# Mutating an antibody Fv against a bacterial DUF4326 domain-containing protein

The target is a bacterial DUF4326 domain-containing protein: MTKPKVLRRGGIGVPRDAIYVGRPTKWGNPYVIGRDGTRKAVIQKYRLWLEGNEDLLAALPDLRGKTLTCWCAPRACHADILLEKANA

The starting Fv, numbered sequentially along each chain: VH: EVQLVESGGGLVQPGGSLRLSCAASGFTSTVYWDNWVRQAPGKGLEWVGEIRNINGTYTTHYAESVKGRFTISRDDSKNSLYLQMNSLKTEDTAVYYCARRQFLSGPSSSLERYSDPWGQGTTVTVSS VL: DIVMTQTPLSLSVTPGQPASISCKSSQSDFDSDITGDLNWVLQKPGQSPQRLIYELSKRFSGVPDRFSGSGSGTDFTLKISRVEAEDVGVYYCMQTGKVMTFGQGTKLEIK

Modelled complex:
């Protein structure tokens, strides 16, 4: 089986069962690059936010094995954290 | 259904103060970003400021034109958003809208019913 | 801050004909995440702004399928495939990925 990955939303080759994890879905990153820090800092803030959110943690199994999409791919983003946590 | 209602507009002299309210109802989430947006007569839409609830911490940001004069706050017990406007200028004359972004669980189609409602607006006139 | 620039600022259309409104951002979607937070609103005469398009291309409930949104990078477009009398008003693009910012508006009129 192919490894689950993060792809850009609307890109070529995105599976039909891919899950969009950007805003305004519950999976979106509430932190904004610039306002809340660098790209790296914002992703770290997302990790901590996710780890403290019981409802999202309970929903992580829904993402297991799925391609995730966002508008920020292929740049690093919060979807990388979701991919890691859902498939651990 | 999600609803936002603004109130508190009126006529005020330059240098005066006014407090706008935005009552929210029908929301099922506590994770939200609330905004004030204004529209001067015959002009386009202009963002005024935001208040965000991130992990129980509130943060605010303001347009440069109102920074230091306007303050956004919330009263969660009343599910209400406020805009305190001090040191008002004639260029603050506008219809003021509140708008809420909320994070929702589920697929994108279910978000359609709960995303980004706008109120009906309340008019502020700053005139001698 | 991100500047959103709309063209044209005014548009006069015969009923039944298509209309197209362009919106350009001062920053690329790869640098600012704008594409996923690009929205369109319509302000009909005498009314508050109403929601049309969110997430670049998704229609709000009750919005006819003759409205479509698209774009990438810095270039975004709202299309109306067949303009009707009820479509009259001012159209704004709006990004909500950072501070909420608006284009200048495009006034749509019927000839």
């Amino acid at each position: 089986m192919t490894k689950p990955k993060v792809l850009r939303r609307g890109g070529i080759g995105v599976p039909r069962d891919a899950i969009y994890v950007g805003r305004p879905t519950k999976w979106g990153n509430p932190y904004v690059i610039g306002r809340d820090g660098t790209r790296k800092a914002v992703i770290q803030k997302y990790r901590l936010w996710l780890e403290g959110n019981e409802d999202l943690l309970a929903a992580l199994p829904d993402l297991r094995g799925k391609t995730l999409t966002c508008w920020c791919a292929p740049r690093a983003c919060h979807a990388d954290i979701l991919l890691e946590k859902a498939n651990a | 259904e999600v609803q936002l209602v603004e109130s508190g507009g009126g006529l005020v002299q330059p240098g005066g103060s006014l407090r706008l309210s935005c009552a929210a109802s029908g929301f099922t989430s506590t994770v939200y970003w609330d905004n004030w947006v204004r529209q001067a007569p015959g002009k386009g839409l202009e963002w005024v400021g935001e208040i965000r609830n991130i992990n129980g911490t509130y943060t605010t940001h303001y347009a440069e034109s109102v920074k230091g004069r306007f303050t956004i706050s919330r009263d969660d017990s009343k599910n209400s958003l406020y805009l305190q406007m001090n040191s008002l200028k004639t260029e603050d004359t506008a219809v003021y809208y509140c708008a809420r972004r909320q994070f929702l669980s589920g697929p994108s189609s279910s978000l359609e019913r709960y995303s980004d409602p706008w109120g009906q607006g309340t008019t502020v006139t700053v005139s001698s | 801050d991100i500047v959103m620039t709309q063209t044209p600022l005014s548009l006069s259309v015969t009923p039944g004909q298509p209309a197209s409104i362009s919106c350009k951002s001062s920053q690329s979607d790869f640098d600012s995440d704008i594409t996923g937070d690009l929205n369109w609103v319509l302000q009909k005469p005498g009314q508050s702004p109403q929601r049309l398009i969110y997430e670049l291309s998704k229609r709000f409930s009750g919005v006819p399928d003759r409205f479509s949104g698209s774009g990438s990078g810095t270039d975004f477009t709202l299309k109306i495939s067949r303009v009707e009398a009820e479509d009259v008003g001012v159209y704004y693009c709006m990004q909500t990925g950072k501070v909420m910012t608006f284009g200048q508006g495009t006034k749509l009129e019927i000839k």

All structures and binding outcomes here are computed rather than measured.

1. When heavy-chain S108D is introduced into the starting Fv, our template, the predicted complex is weaker. This CDR-H3 serine only grazes target T25, and the aspartate variant cannot be placed reliably. So light a contact does little to explain the loss.

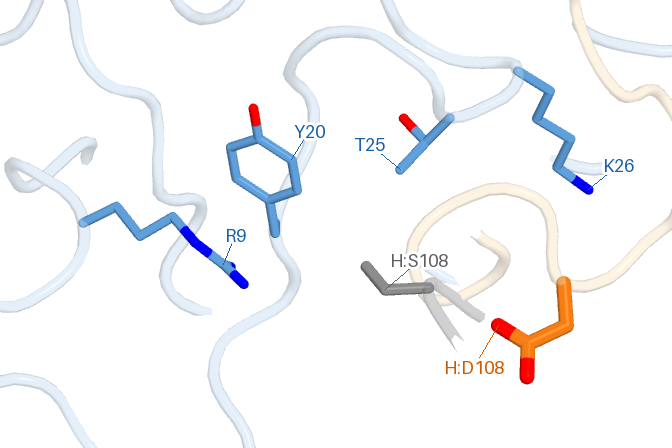
Heavy-chain S108D near target T25 and K26, with the old side chain gray, the new one orange and target residues blue. Here and below, any dashes link polar atoms that lie close in one sampled model; only those that persist from model to model count as bonds in the text.

2. Introduced together, heavy-chain E50Y and F103V are a large setback for predicted binding. In the template, E50 in CDR-H2 forms a salt bridge with target R35, while F103 in CDR-H3 rests against target R23, G28 and P30. The variant's geometry is uncertain, but losing either the charge or the broad phenyl ring could be costly.

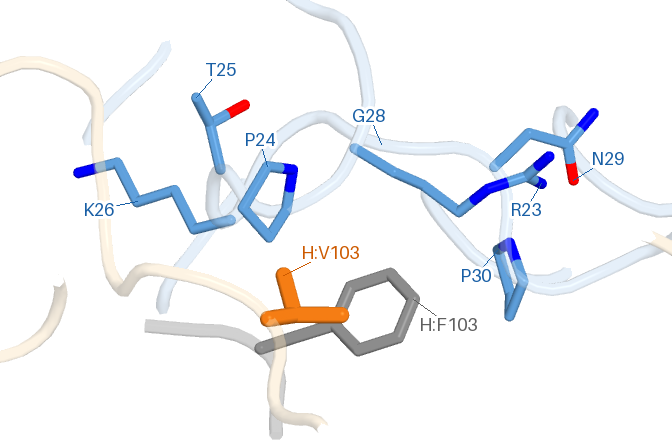
Heavy-chain F103V among target R23, G28 and P30.

3. Versus the template, heavy-chain E50D with L104T is predicted to bind worse, and has no dependable pose. Aspartate keeps the charge but may be too short to reach target R35. Heavy-chain L104 in CDR-H3 makes a backbone-to-backbone hydrogen bond with target K26, which a β-branched threonine could disturb by reshaping the loop.

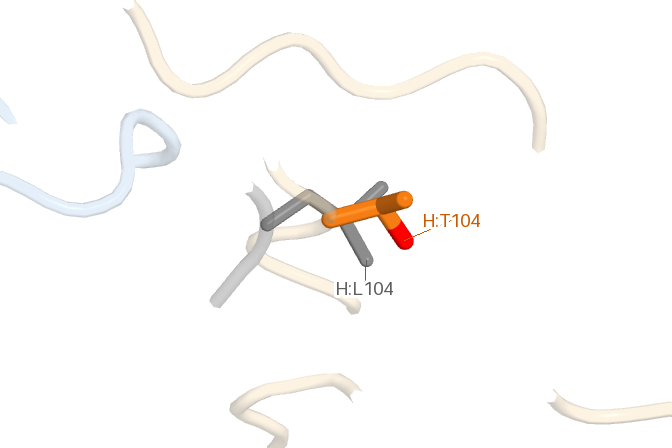
Heavy-chain L104T, with no target residue close enough to draw.

4. With light-chain D33I, the modelled complex is weaker. This CDR-L1 aspartate only brushes target W71, and the isoleucine's placement is unclear. The contacts offer no clear cause, but a nearby tryptophan evidently does not guarantee a gain from a hydrophobic side chain.

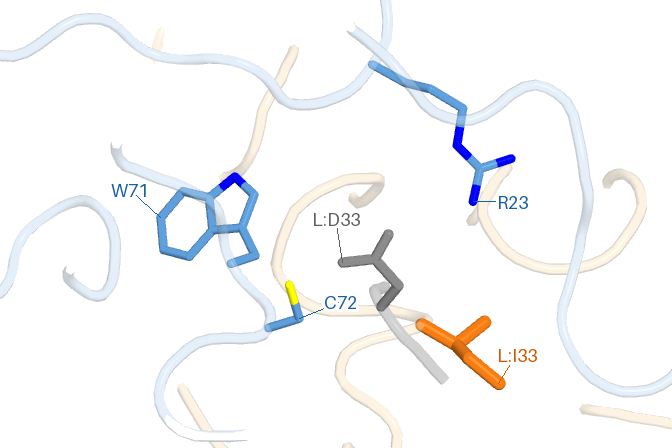
Light-chain D33I beside target R23, W71 and C72.

5. Light-chain G36T is a large setback for computed binding. The CDR-L1 glycine lies just within reach of target W71, and the variant finds no convincing fit. There may be no room for a side chain, or the loop may need backbone angles that favor glycine.

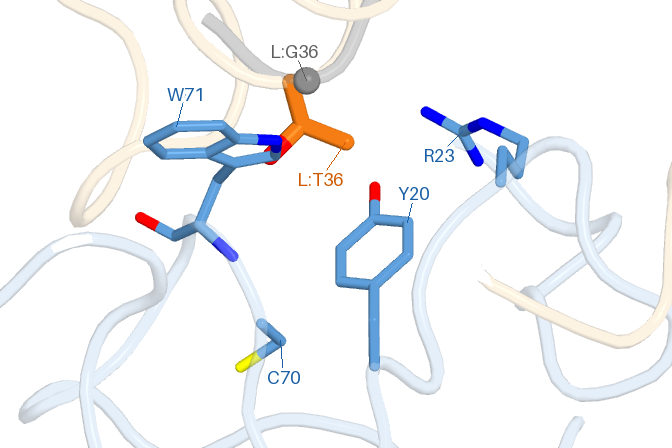
Light-chain G36T near target Y20, R23 and W71.

6. Compared with the template, heavy-chain R101K with S108D is expected to bind worse. Heavy-chain R101 in CDR-H3 lies against target R23 despite their like charges, as flat guanidinium groups can. The lysine's contacts are uncertain, and because S108D is unfavorable alone, R101K cannot be assigned the blame.

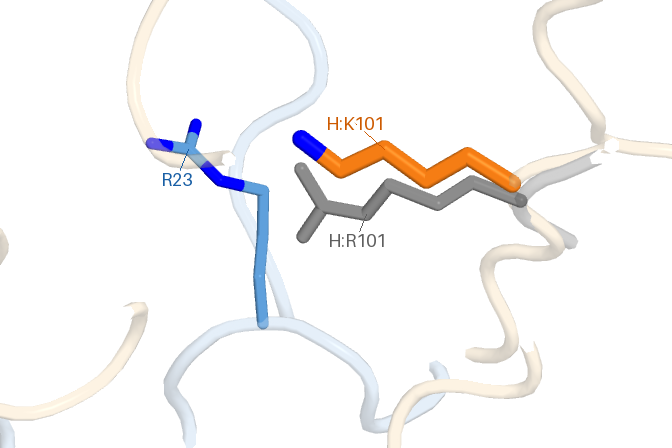
Heavy-chain R101K next to target R23.

7. When heavy-chain N55F is introduced, the predicted complex is much weaker. The CDR-H2 asparagine sits against target W49. Phenylalanine could in principle stack with that ring, yet no reliable arrangement emerges, suggesting that this position suits something smaller or more polar.

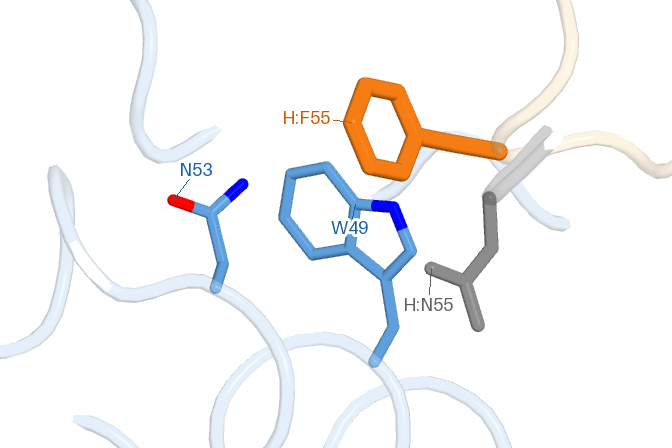
Heavy-chain N55F with target W49 and N53.

8. In this binder, heavy-chain I54F is a major setback for modelled binding. The CDR-H2 isoleucine nestles against target P30 and Y31, whereas the variant has no trustworthy placement. Both side chains are hydrophobic, so size and shape are the likelier problem.

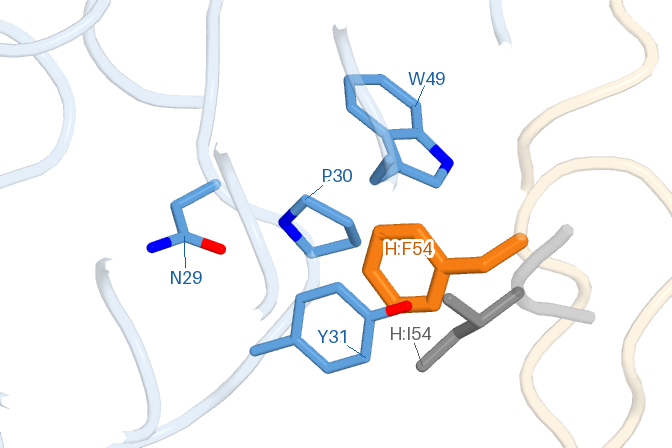
Heavy-chain I54F near target P30, Y31 and W49.

9. Versus the template, light-chain G97A is predicted to bind about equally well. Glycine and alanine at this CDR-L3 position both hydrogen-bond to target R23 through their backbone. The extra methyl group seems tolerated but adds no contact, and the template stays unchanged.

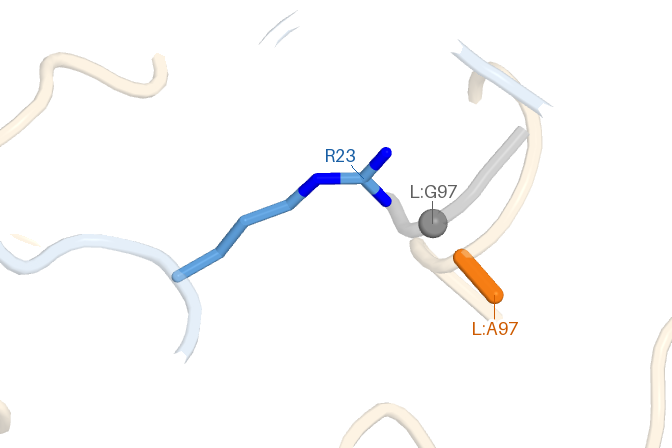
Light-chain G97A beside target R23.

10. With heavy-chain R52W and F103I, the computed complex is much weaker. In CDR-H2, R52 forms a salt bridge with target D36 and a hydrogen bond to the backbone of target P30. The new contacts are unresolved, but tryptophan cannot supply the charge, and isoleucine lacks the ring that meets target R23, G28 and P30. Either loss may matter.

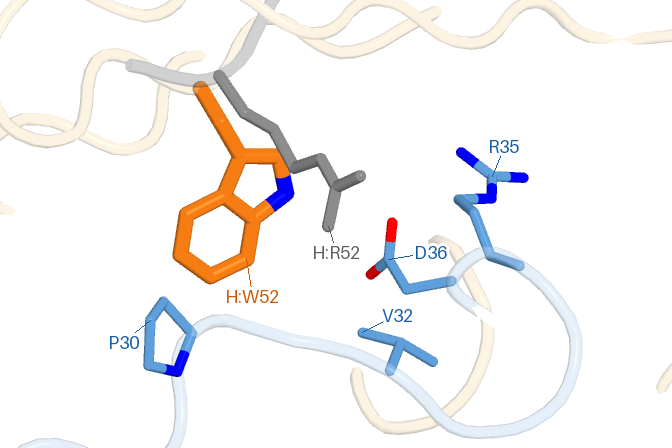
Heavy-chain R52W among target P30, R35 and D36.

11. Introduced as a pair, heavy-chain N55Y and S105R are a setback for predicted binding, and the pose becomes uncertain. Heavy-chain S105 in CDR-H3 only skims target K26, where an arginine might meet repulsion. The tyrosine, like the phenylalanine of step 7, may fit poorly beside target W49, though the two mutations are not separated here.

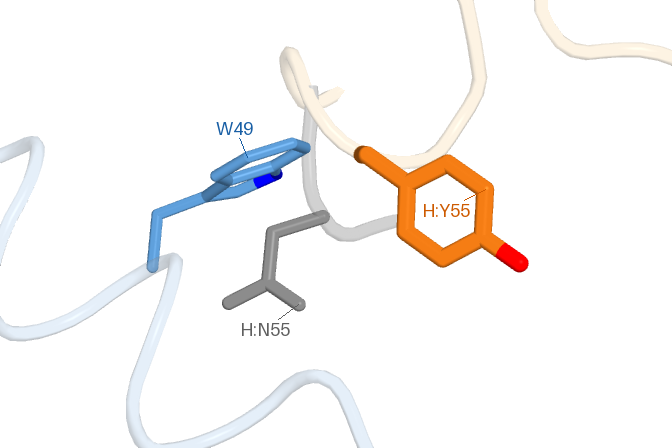
Heavy-chain N55Y next to target W49.

12. Against the template, heavy-chain R52H with light-chain G36F is expected to bind far worse, with no well-defined complex. Histidine is shorter than arginine and mostly neutral, making it a poor partner for target D36. Phenylalanine adds bulk near target W71, at a position where even threonine is unfavorable.

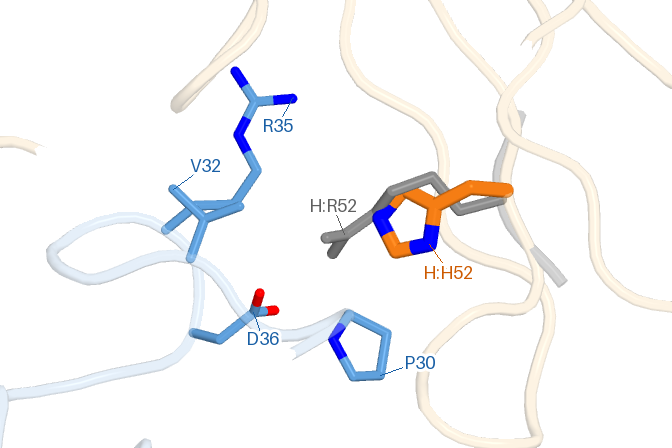
Heavy-chain R52H near target P30, R35 and D36.

13. When heavy-chain R52K and light-chain T35D are introduced, the predicted complex is much weaker and its arrangement unclear. Lysine stays positive but may not span target D36 and the P30 backbone as arginine does. Light-chain T35 in CDR-L1 leans on target W71, where an aspartate could pay a price for shedding water.

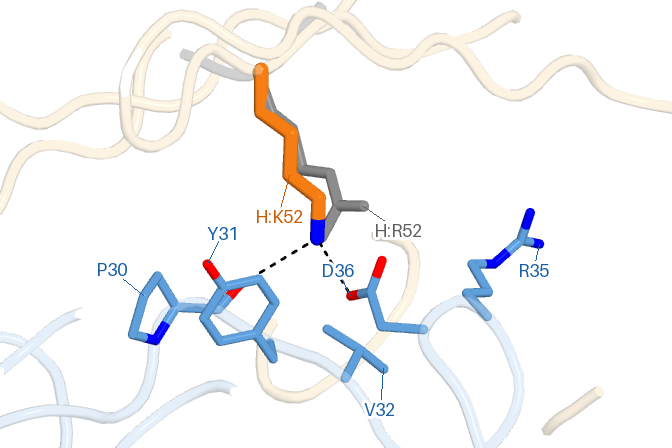
Heavy-chain R52K with target P30, Y31 and D36.

14. Introduced together, light-chain G97Y and V99Y improve predicted binding. In CDR-L3, Y97 keeps the backbone hydrogen bond to target R23, and now also lies against target V32 and hydrogen-bonds to the backbone of target I33. Light-chain Y99 rests on target R35, which valine scarcely reaches. That arginine also gains contact with heavy-chain R52 and a hydrogen bond from heavy-chain T59, while leaving heavy-chain H61. The rings plausibly fill unused space along this target loop, although neither can be credited alone. Both are carried forward in the new template.

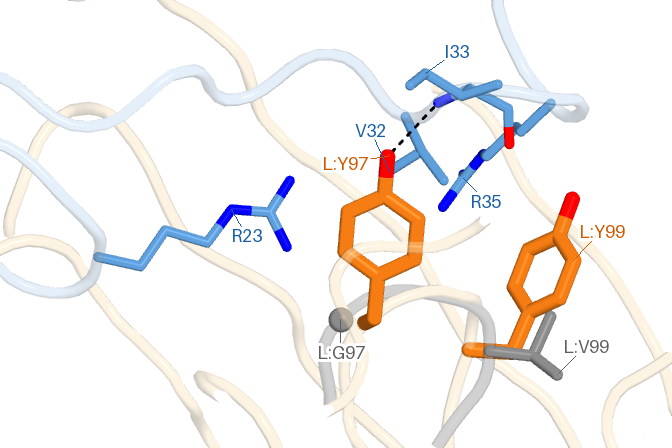
Light-chain G97Y and V99Y with target R23, V32, I33 and R35.

15. Versus this template, heavy-chain L111Y is predicted to bind far worse. The CDR-H3 leucine fits against target P24 and T25, while the variant cannot be positioned with confidence. A longer, rigid ring may crowd this spot, and the template keeps leucine.

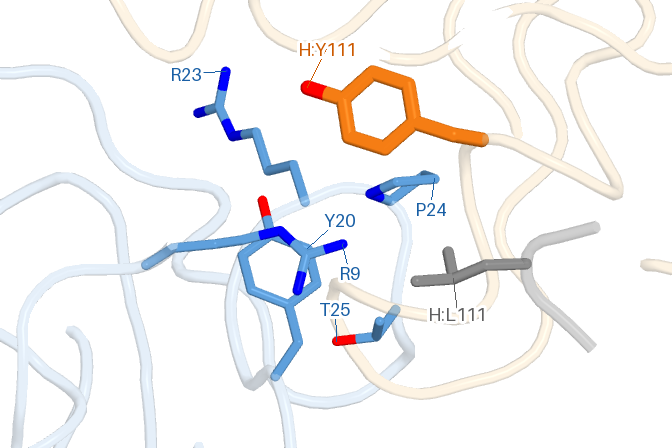
Heavy-chain L111Y near target Y20, P24 and T25.

16. When light-chain E55F is introduced, the modelled complex is tighter. The CDR-L2 glutamate contacts target R9, Y20 and W71, with a salt bridge to R9 and a hydrogen bond to W71. Phenylalanine gives up both polar bonds but retains those neighbors and adds target P24. Elsewhere, heavy-chain T59 loses its hydrogen bond to target R35, and light-chain L56 its contact with target W71. A patch of aromatic rings and proline probably suits a nonpolar ring better than a carboxylate, even one with a charged partner. The mutation is kept.

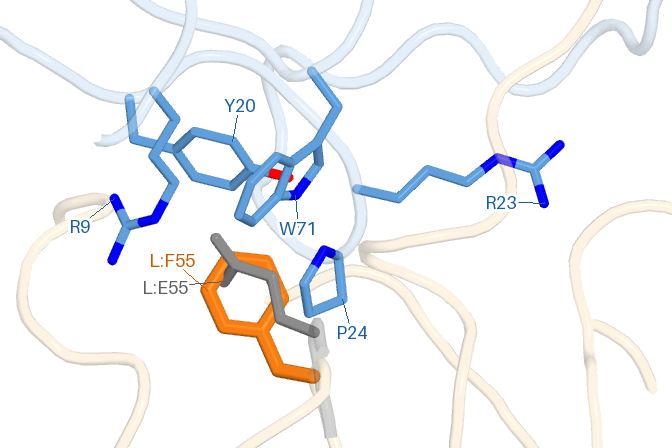
Light-chain E55F among target R9, Y20, P24 and W71.

The best design overall carries light-chain E55F, G97Y and V99Y, with the heavy chain unchanged. Its predicted binding is far better than that of the starting Fv, and its interface is modelled with moderate confidence.

Its sequence is: VH: EVQLVESGGGLVQPGGSLRLSCAASGFTSTVYWDNWVRQAPGKGLEWVGEIRNINGTYTTHYAESVKGRFTISRDDSKNSLYLQMNSLKTEDTAVYYCARRQFLSGPSSSLERYSDPWGQGTTVTVSS VL: DIVMTQTPLSLSVTPGQPASISCKSSQSDFDSDITGDLNWVLQKPGQSPQRLIYFLSKRFSGVPDRFSGSGSGTDFTLKISRVEAEDVGVYYCMQTYKYMTFGQGTKLEIK

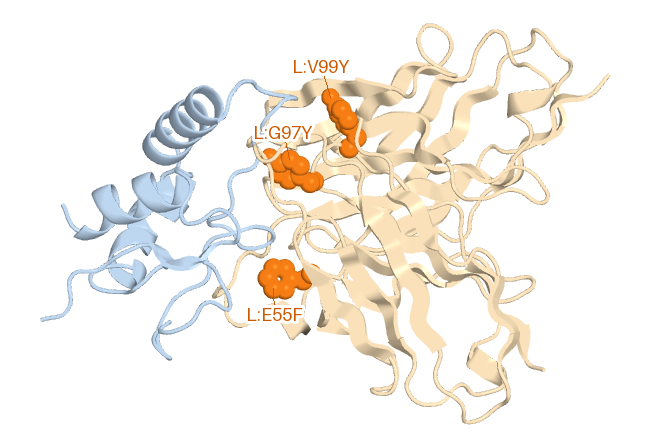
The whole final complex, with the target pale blue, the binder pale orange and the side chains from light-chain E55F, G97Y and V99Y as orange spheres.

For this target, the predictions favor aromatic side chains at particular light-chain positions: phenylalanine at 55 against target R9, Y20, P24 and W71, and the tyrosine pair at 97 and 99 along target V32, I33 and R35. On the heavy chain, they favor keeping acidic E50 opposite target R35 and basic R52 opposite target D36, with hydrophobic I54, F103, L104 and L111 covering the surface around target P24 and P30. The case for heavy-chain E50, R52, F103 and L104 is less direct, since it rests on contacts and paired mutations.

The predictions disfavor the aromatic replacements tried at heavy-chain 54, 55 and 111, aspartate at heavy-chain 108, isoleucine at light-chain 33 and added bulk at light-chain G36. A ring appears to help where it can reach additional target surface, and to hurt where a smaller residue already fits.